Designing a minibinder against TsaE

The target is the tRNA threonylcarbamoyladenosine biosynthesis protein TsaE, from the Terrabacteria group.

Target sequence: MLSITGAAAMRQLGIRLAAGLRGGDVLLLHGDLGAGKTTLTQGIAAGLRVPEPVQSPTFGLVAEHDGVAADGSPVRLYHLDLYRLDDPAGLEALGFDRYADPDDGISVIEWPERAAGWLPERYLLVTIGHAGVDERSVGIRAVGATDVPDAGMAGSPGADTRDQSVRDER

Starting binder sequence: LSEPASDYLVLVGNQIGITVEEFYERVKNMTDEELRAYLQEKLGGSYSDEKIAKMVKRIQPSVEAVKAEQ

Co-folded model of the target and the binder:
């Protein structure tokens, strides 16, 4: 379990995870509302060099982006947020199998429990829990034959005691 | 039930609307046929029979791994 304090550290975790992602990879982000799933996805997108701002998709459940993997190869980033999915039966019309087996793309799926019966056999599961006001516990686990990126071991420069002072508010 | 082996059980339990502990306690002694029937009762309107069968194949090893850790 990793301890992540603040949005900047969560984003940096996403950047580090991206360095280990390849075409065909599926990341499932499990956590409560406000846990930081979209912030982590923004970090992943930044690490894949997606140039546009990434926000949770709203109406289509899916957003697609063009990025570059760590080895320089082009990849698609498929960002799904299933929070508003009413019934898993709608996943067929969405074409969910394309995102569950993304070929040379990378899928990041928020609220994967909404599609538990559609999940592929292999994925990375990221579980984000609350551990304080700005503190999150993050578990990262490979399910199936997928190798786990070693992002939590080498990418936390000074995150243990990072305390953000007052930020400008609007 | 905080073991890594329970990860899929958490996701299925959440979809049914119960805790992973409640889900595990309900299914831990079910045969494949009983588990299929249970999932068809809870989720059959949302998943095809083929999807339900695949879920059974994924749930049973997770249940056995959790038992081994208890």
């Amino acid at each position: 379990m990793l301890s992540i304090t603040g949005a900047a550290a969560m984003r940096q975790l996403g950047i580090r995870l991206a360095a280990g992602l390849r075409g065909g990879d599926v990341l499932l982000l499990h956590g409560d509302l406000g846990a930081g799933k979209t912030t982590l996805t923004q970090g992943i997108a930044a690490g894949l060099r997606v140039p546009e701002p990434v926000q949770s998709p709203t109406f289509g459940l899916v957003a697609e982006h063009d990025g570059v993997a760590a080895d320089g190869s082009p990849v698609r980033l498929y960002h799904l947020d299933l929070y508003r999915l009413d019934d898993p039966a709608g996943l067929e019309a969405l074409g969910f199998d394309r995102y569950a087996d993304p070929d040379d793309g990378i899928s990041v799926i928020e609220w994967p429990e909404r599609a538990a019966g559609w999940l592929p056999e292999r994925y990375l599961l990221v579980t984000i829990g609350h551990a304080g006001v700005d503190e999150r516990s993050v578990g990262i686990r490979a399910v199936g034959a997928t190798d786990v990126p070693d992002a939590g071991m080498a990418g936390s420069p000074g995150a243990d005691t990072r305390d953000q002072s007052v930020r400008d508010e609007r | 039930l905080s073991e890594p082996a329970s990860d899929y059980l958490v996701l299925v339990g959440n979809q049914i609307g119960i805790t992973v502990e409640e889900f595990y306690e309900r299914v831990k002694n079910m045969t494949d046929e009983e588990l299929r029937a249970y999932l068809q009762e809870k989720l059959g309107g949302s998943y095809s029979d083929e999807k339900i069968a695949k879920m059974v194949k994924r749930i049973q090893p997770s249940v056995e791994a959790v038992k081994a850790e208890q």

All structures and effects on binding described here are computed predictions, not laboratory measurements.

The first design swaps glutamine 15 to tryptophan in the binder's first helix. With this swap, the binder is predicted to hold the target far less firmly. Binder Gln15 hydrogen bonds to the backbone of target Arg114 and Ala116 and rests against the latter. The variant cannot be placed reliably on the target, so its contacts are unknown, but a bulky indole probably cannot reproduce the bonds of a slim, flexible amide. The starting binder remains the parent sequence, the best so far and the one on which the next swap is made.

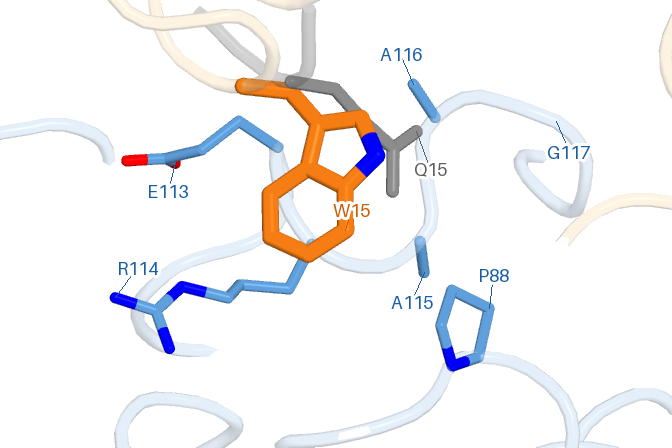
Binder glutamine 15 to tryptophan near target Arg114 and Ala116, with the old side chain gray, the new one orange and target residues blue. Only one of the repeated predictions is pictured each time, with dashes for its possible hydrogen bonds; the text counts only contacts that most of the models share.

The next design pairs aspartate 7 to alanine with arginine 58 to isoleucine. The prediction for this pair is severely impaired binding. In the parent sequence, Asp7 of the first helix forms a salt bridge with target Arg141, while Arg58 of the fourth helix hydrogen bonds to the backbone of target Leu119 and Pro120. Neither replacement side chain can make such polar contacts, and no dependable complex emerges. The loss cannot be assigned to either swap alone, and both are dropped.

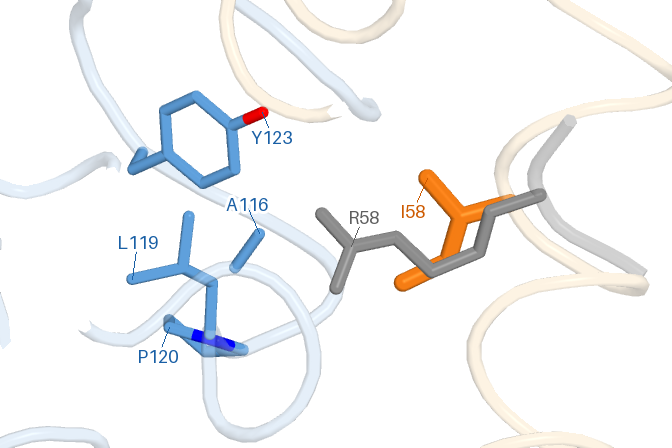
Binder arginine 58 to isoleucine, beside target Leu119 and Pro120.

Carrying glutamine 15 to aspartate and arginine 58 to methionine, the binder forms a modelled interaction far weaker than that of the parent sequence. Both original side chains can donate hydrogen bonds to the target's backbone, whereas aspartate and methionine cannot. That may explain the result, although the variant's placement is too uncertain to check. The parent sequence stays.

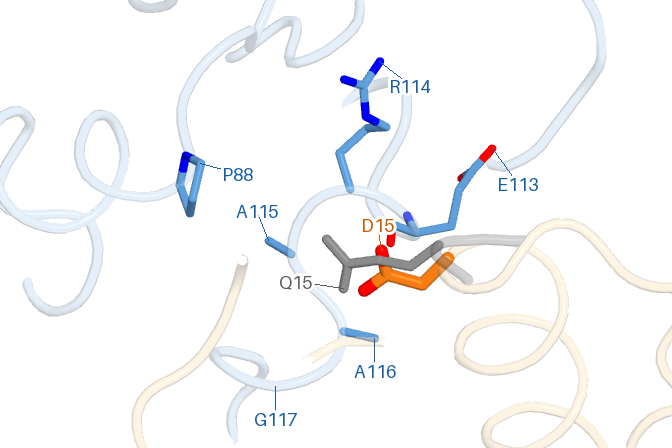
Binder glutamine 15 to aspartate, with target Glu113, Arg114 and Ala116.

Incorporating aspartate 7 to asparagine and leucine 11 to alanine is expected to reduce affinity sharply. These positions lie a turn apart on the binder's first helix. Asparagine removes the charge that pairs with target Arg141, and alanine shortens the side chain that lies against target His30 and Glu113. Lost packing is a plausible cause, but the swaps come together and yield no trustworthy bound structure. Neither is kept.

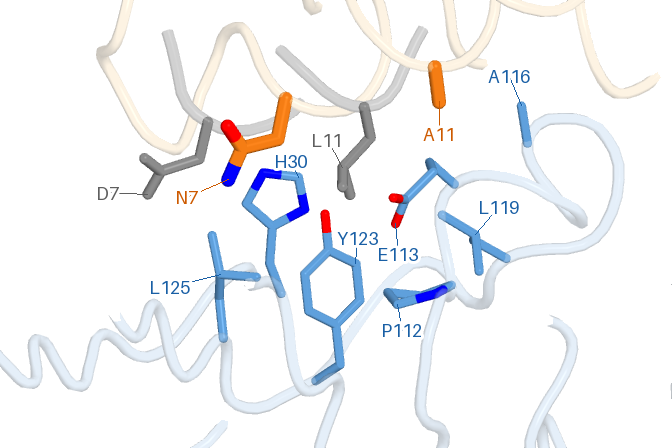
Binder leucine 11 to alanine and aspartate 7 to asparagine, near target His30, Glu113 and Leu125.

Should aspartate 7 to alanine and asparagine 14 to serine be adopted, the target is predicted to be held much more tightly. Binder Ala7 gives up the salt bridge and only grazes Tyr123, Leu125, Arg141 and Val143 on the target's strands. Binder Ser14 sits against target Glu113, as the asparagine does, and binder Leu11 gains contact with target Leu125. Smaller side chains may let the first helix settle better, though neither swap can take the credit alone. The same alanine fares badly alongside isoleucine 58, which shows how little a paired result says about either member. This design becomes the parent sequence.

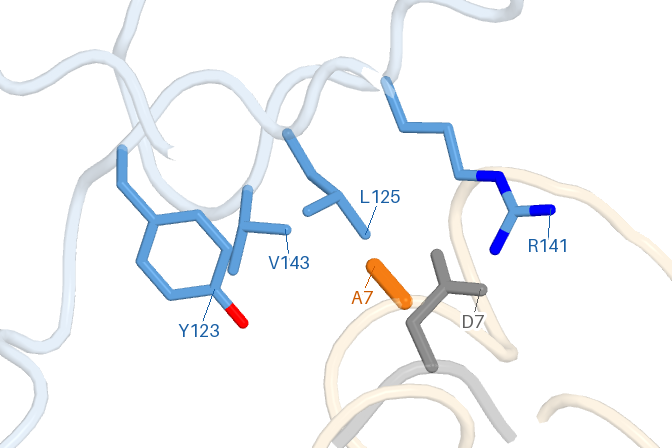
Binder aspartate 7 to alanine, facing target Tyr123, Leu125, Arg141 and Val143.

With proline 61 to arginine in its fourth helix, the binder is predicted to hold the target more firmly. The proline makes no lasting contact, whereas binder Arg61 forms a salt bridge with Glu121 in a target loop. Binder Arg58 now pairs with that glutamate too, while losing its packing against target Leu119, and binder Gln15 loses its bond to target Ala116. The gain probably reflects the charge pairing, although removing a proline may also steady the helix. The swap joins the parent sequence.

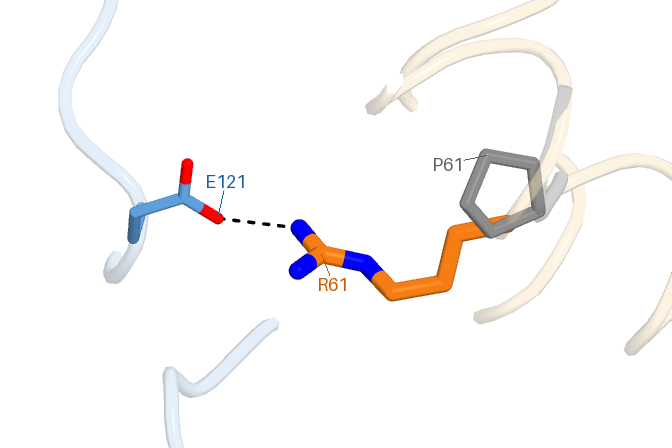
Binder proline 61 to arginine, opposite target Glu121.

For glutamate 3 to aspartate together with leucine 11 to arginine, the computed result is greatly impaired binding. In the parent sequence, Glu3 of the opening loop makes a backbone hydrogen bond with target Arg141, and binder Leu11 nestles among target His30, Glu113, Tyr123 and Leu125. The variant finds no convincing position on the target. Burying a charge in that partly hydrophobic patch is likely costly, and a need for leucine would also fit the earlier alanine result, but neither design isolates position 11. Both swaps are discarded.

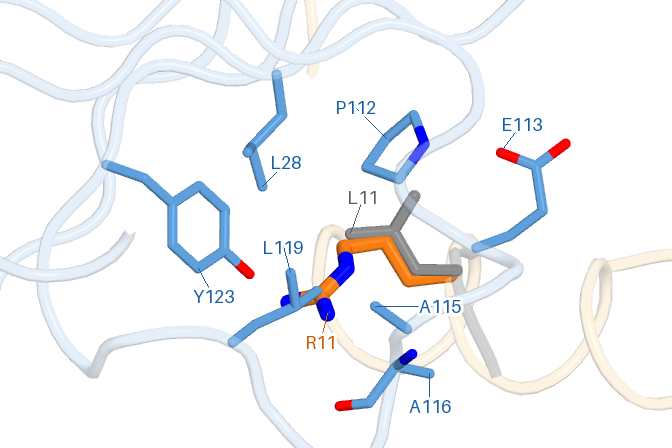
Binder leucine 11 to arginine, laid onto the parent sequence's pose near target Leu28, Glu113 and Tyr123.

Carrying lysine 51 to arginine, the binder forms a predicted interaction that roughly matches that of the parent sequence. Either side chain reaches from the fourth helix to lie against target Trp118. Both are long, flexible and positively charged, which probably makes them interchangeable here. The parent sequence keeps its lysine.

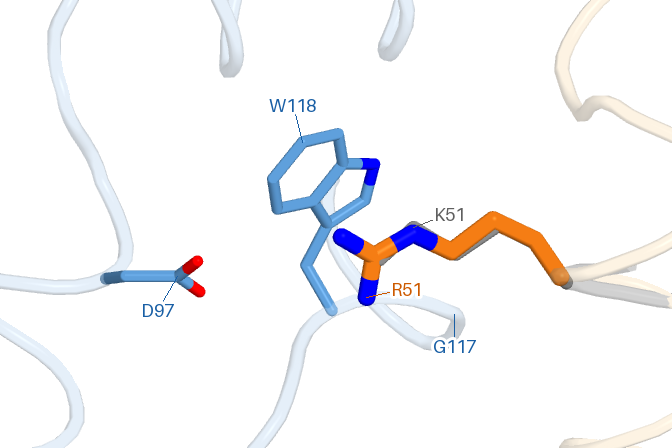
Binder lysine 51 to arginine, with target Asp97, Gly117 and Trp118.

Incorporating lysine 51 to tryptophan is expected to reduce affinity greatly. Binder Trp51 still meets target Trp118 and also touches target Gly117, but packing is lost between binder Gln15 and target Arg114, and between binder Met55 and target Ala116. The rigid ring seems to shift the binder on this loop in a way that lysine and arginine do not. The swap is left behind.

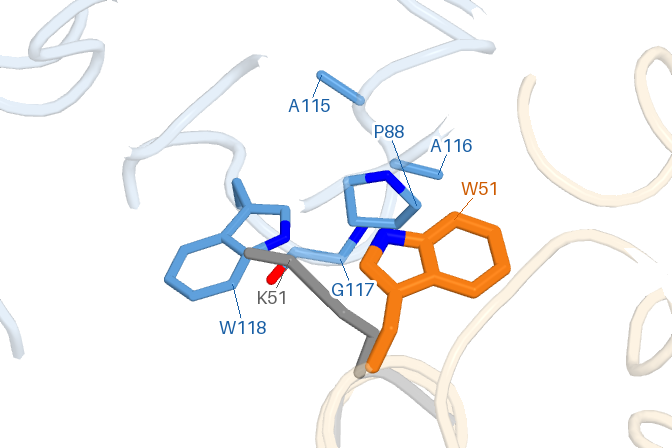
Binder lysine 51 to tryptophan near target Gly117 and Trp118, with the old binder laid onto the new pose.

Should tyrosine 47 to alanine be adopted, the target is expected to be held far more weakly. From a binder loop, Tyr47 hydrogen bonds to the backbone of target Ala116 and Gly117 and presses against target Gly117 and Trp118. Alanine maintains none of this, and binder Gln15 also loses its hold on target Arg114. New contacts from binder Tyr8 to target Leu119 and from binder Ser14 to target Glu113 do not compensate. Binder Tyr47 appears to anchor this region, and it stays.

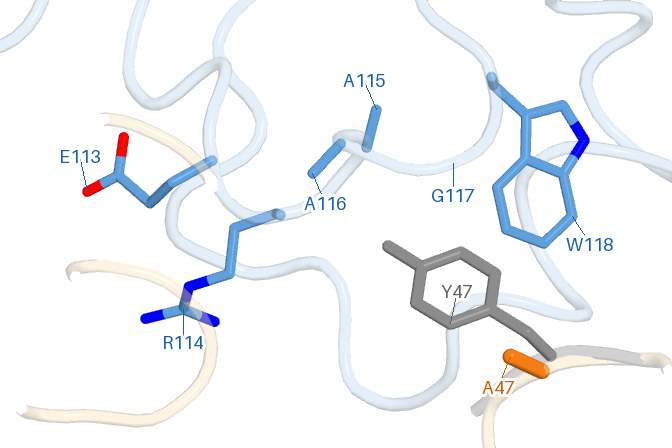
Binder tyrosine 47 to alanine, beside target Ala116, Gly117 and Trp118.

With leucine 1 to phenylalanine and arginine 58 to leucine, the binder is modelled as holding the target about as firmly as before. Binder positions 1 and 3 lose their backbone hydrogen bonds with target Arg141. Binder Leu58 leans on target Glu121, without the arginine's salt bridge or backbone bonds. Meanwhile, binder Pro4 meets target Arg141 and binder Lys54 bonds to the backbone of target Leu119, so neighbors may be covering the losses. Arginine at position 58 is evidently replaceable in this setting, but the parent sequence is unchanged.

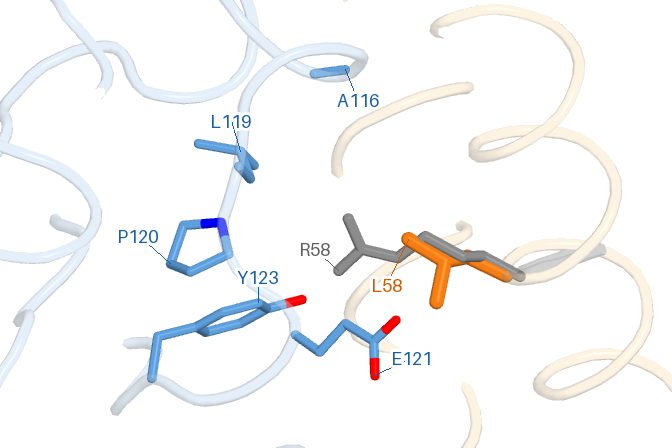
Binder arginine 58 to leucine, near target Leu119, Pro120 and Glu121.

The prediction for glutamate 3 to methionine plus serine 46 to glutamine is essentially unaltered binding. Binder Met3 only brushes target Arg141, where the glutamate residue makes a backbone hydrogen bond, and binder Gln46 rests on target Pro88 just as serine does. Binder Gln15 loses its packing against target Arg114. These two loop positions seem tolerant, and neither swap is carried forward.

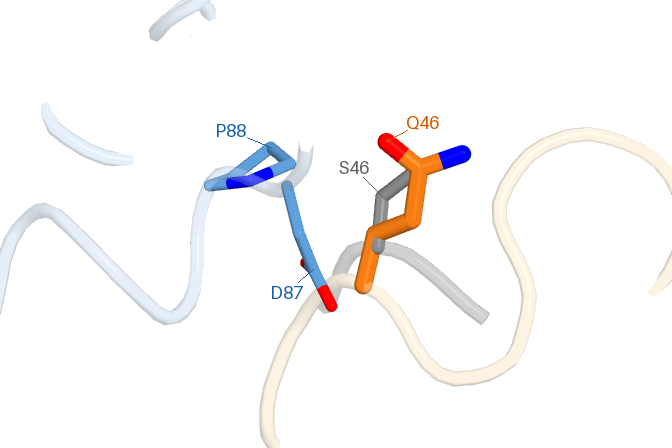
Binder serine 46 to glutamine, next to target Asp87 and Pro88.

Carrying alanine 7 to leucine, the binder forms a computed interaction weaker than that of the parent sequence. Leucine makes fuller contact than alanine with target Leu125, Arg141 and Val143. Binder Glu3 trades its backbone bond with target Arg141 for a salt bridge, and binder Ser46 gains a backbone bond with target Ala89. The contacts do not explain the decline, though a larger side chain may prop the helix away from its preferred position. Alanine is retained.

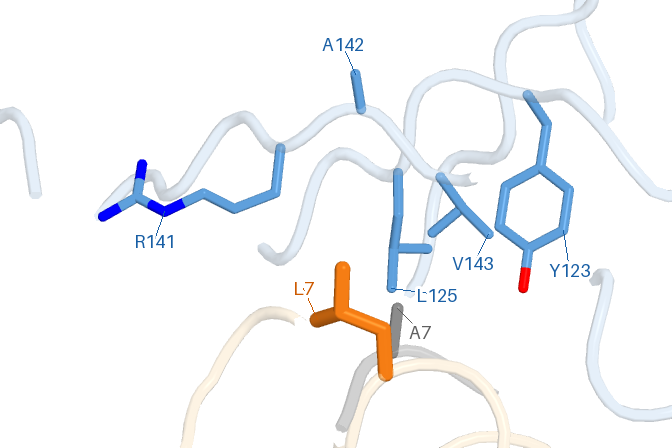
Binder alanine 7 to leucine, facing target Leu125, Arg141 and Val143.

Incorporating leucine 1 to methionine and serine 14 to asparagine is predicted to reduce affinity. Binder Met1 loses the backbone bond with target Arg141, while the restored binder Asn14 touches target His30 as well as Glu113. Binder Glu3 also gains a salt bridge with target Arg141, so added contacts again accompany a poorer result. A preference for a small residue at position 14 would fit both designs that change it, but neither tests it alone. The parent sequence stands.

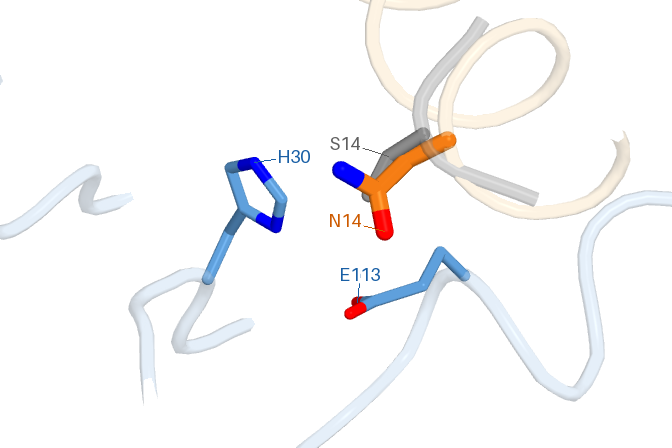
Binder serine 14 to asparagine, with target His30 and Glu113.

Should serine 2 to glutamate and valine 12 to phenylalanine be adopted, the target is predicted to be held much more weakly. Binder positions 2 and 3 lose their backbone bonds with target Arg141. In the binder's first helix, Phe12 presses on target Ala116, which valine only skims, and binder Gln15 loses its bonds to the backbone of target Glu113 and Arg114. Crowding by the ring, a loosened opening loop or both could be responsible. Neither swap is kept.

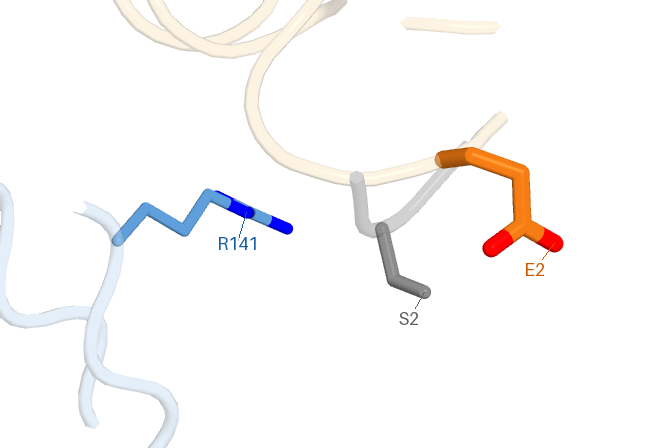
Binder serine 2 to glutamate, near target Arg141.

With tyrosine 47 to phenylalanine and methionine 55 to isoleucine, the binder is expected to hold the target far less firmly. Binder Phe47 still touches target Trp118 but lacks the hydroxyl for bonding to the backbone of target Ala116 and Gly117. Binder Ile55, in the fourth helix, contacts that same alanine and glycine, as methionine does. Binder Gln15 also loses its bonds to the target backbone, and binder Arg58 its salt bridge. The missing hydroxyl is the likelier cause, consistent with the alanine result at position 47, although the branched isoleucine may contribute. Both swaps are dropped.

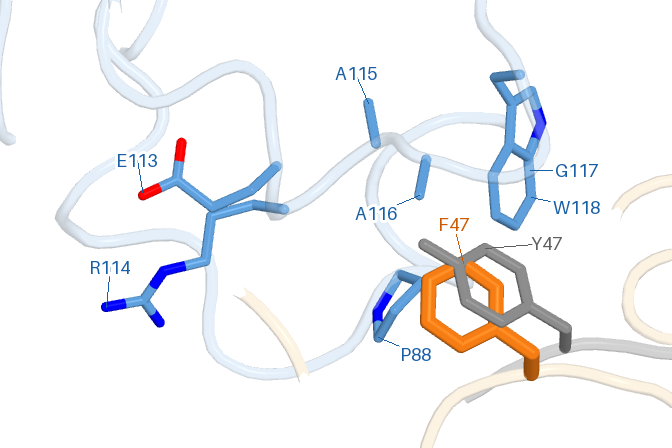
Binder tyrosine 47 to phenylalanine, beside target Ala116, Gly117 and Trp118.

For serine 2 to asparagine with glutamate 3 to serine, the computed result is improved binding. Binder Asn2 has only glancing contact with target Arg141 in place of a backbone bond, while binder Ser3 preserves the backbone bond at its own position. Binder Arg58 gains packing against target Glu121. These small changes do not clearly account for the improvement, and the two swaps enter the parent sequence together.

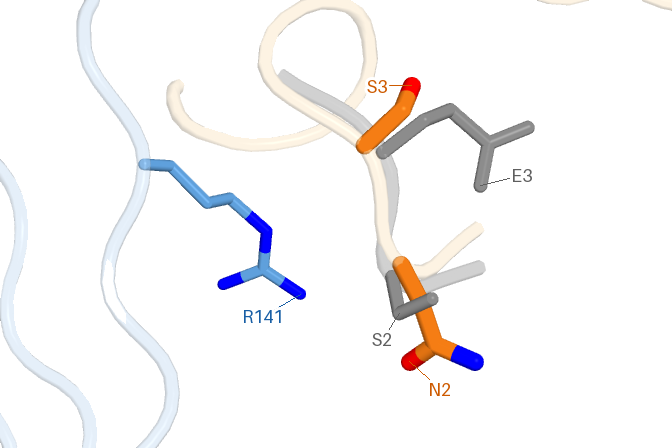
Binder glutamate 3 to serine and serine 2 to asparagine, with target Arg141.

That design is the best overall and is predicted to bind far better than the start. It carries serine 2 to asparagine, glutamate 3 to serine, aspartate 7 to alanine, asparagine 14 to serine and proline 61 to arginine.

Final binder sequence: LNSPASAYLVLVGSQIGITVEEFYERVKNMTDEELRAYLQEKLGGSYSDEKIAKMVKRIQRSVEAVKAEQ

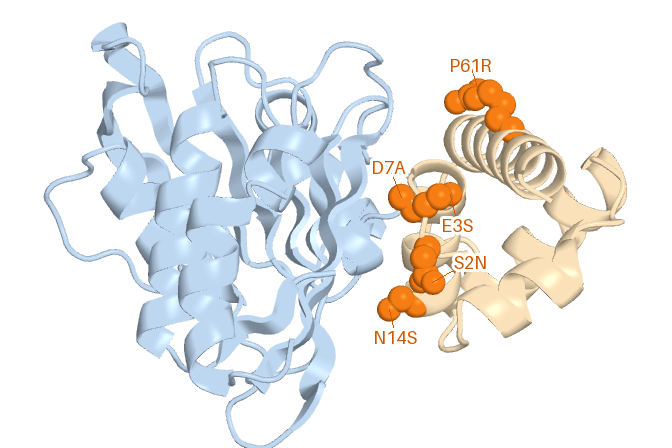
The whole final complex, with the target pale blue, the binder pale orange and side chains that differ from the start as orange spheres.

Against TsaE, the predictions favor a binder that hydrogen bonds to the target backbone from Glu113 to Gly117. Binder Gln15 and Tyr47 carry that role, with a flexible amide and a hydroxyl-bearing ring, supported by binder Tyr8 and Met55. Next to them, the favored first helix sets Leu11 against target His30, Tyr123 and Leu125, flanked by small residues: alanine at position 7 and, less certainly, serine at 14.

Around this core, the predictions favor arginine at binder position 61 opposite target Glu121, lysine or arginine at 51 against target Trp118, and an opening loop whose backbone reaches target Arg141. Binder positions 3 and 46 allow some variety, as can 58 in a design that has Arg61. The swaps to avoid are tryptophan at 15 or 51, leucine at 7 and loss of the tyrosine at 47. On the weaker evidence of paired swaps, the predictions also disfavor alanine or arginine at 11, phenylalanine at 12 and aspartate at 15.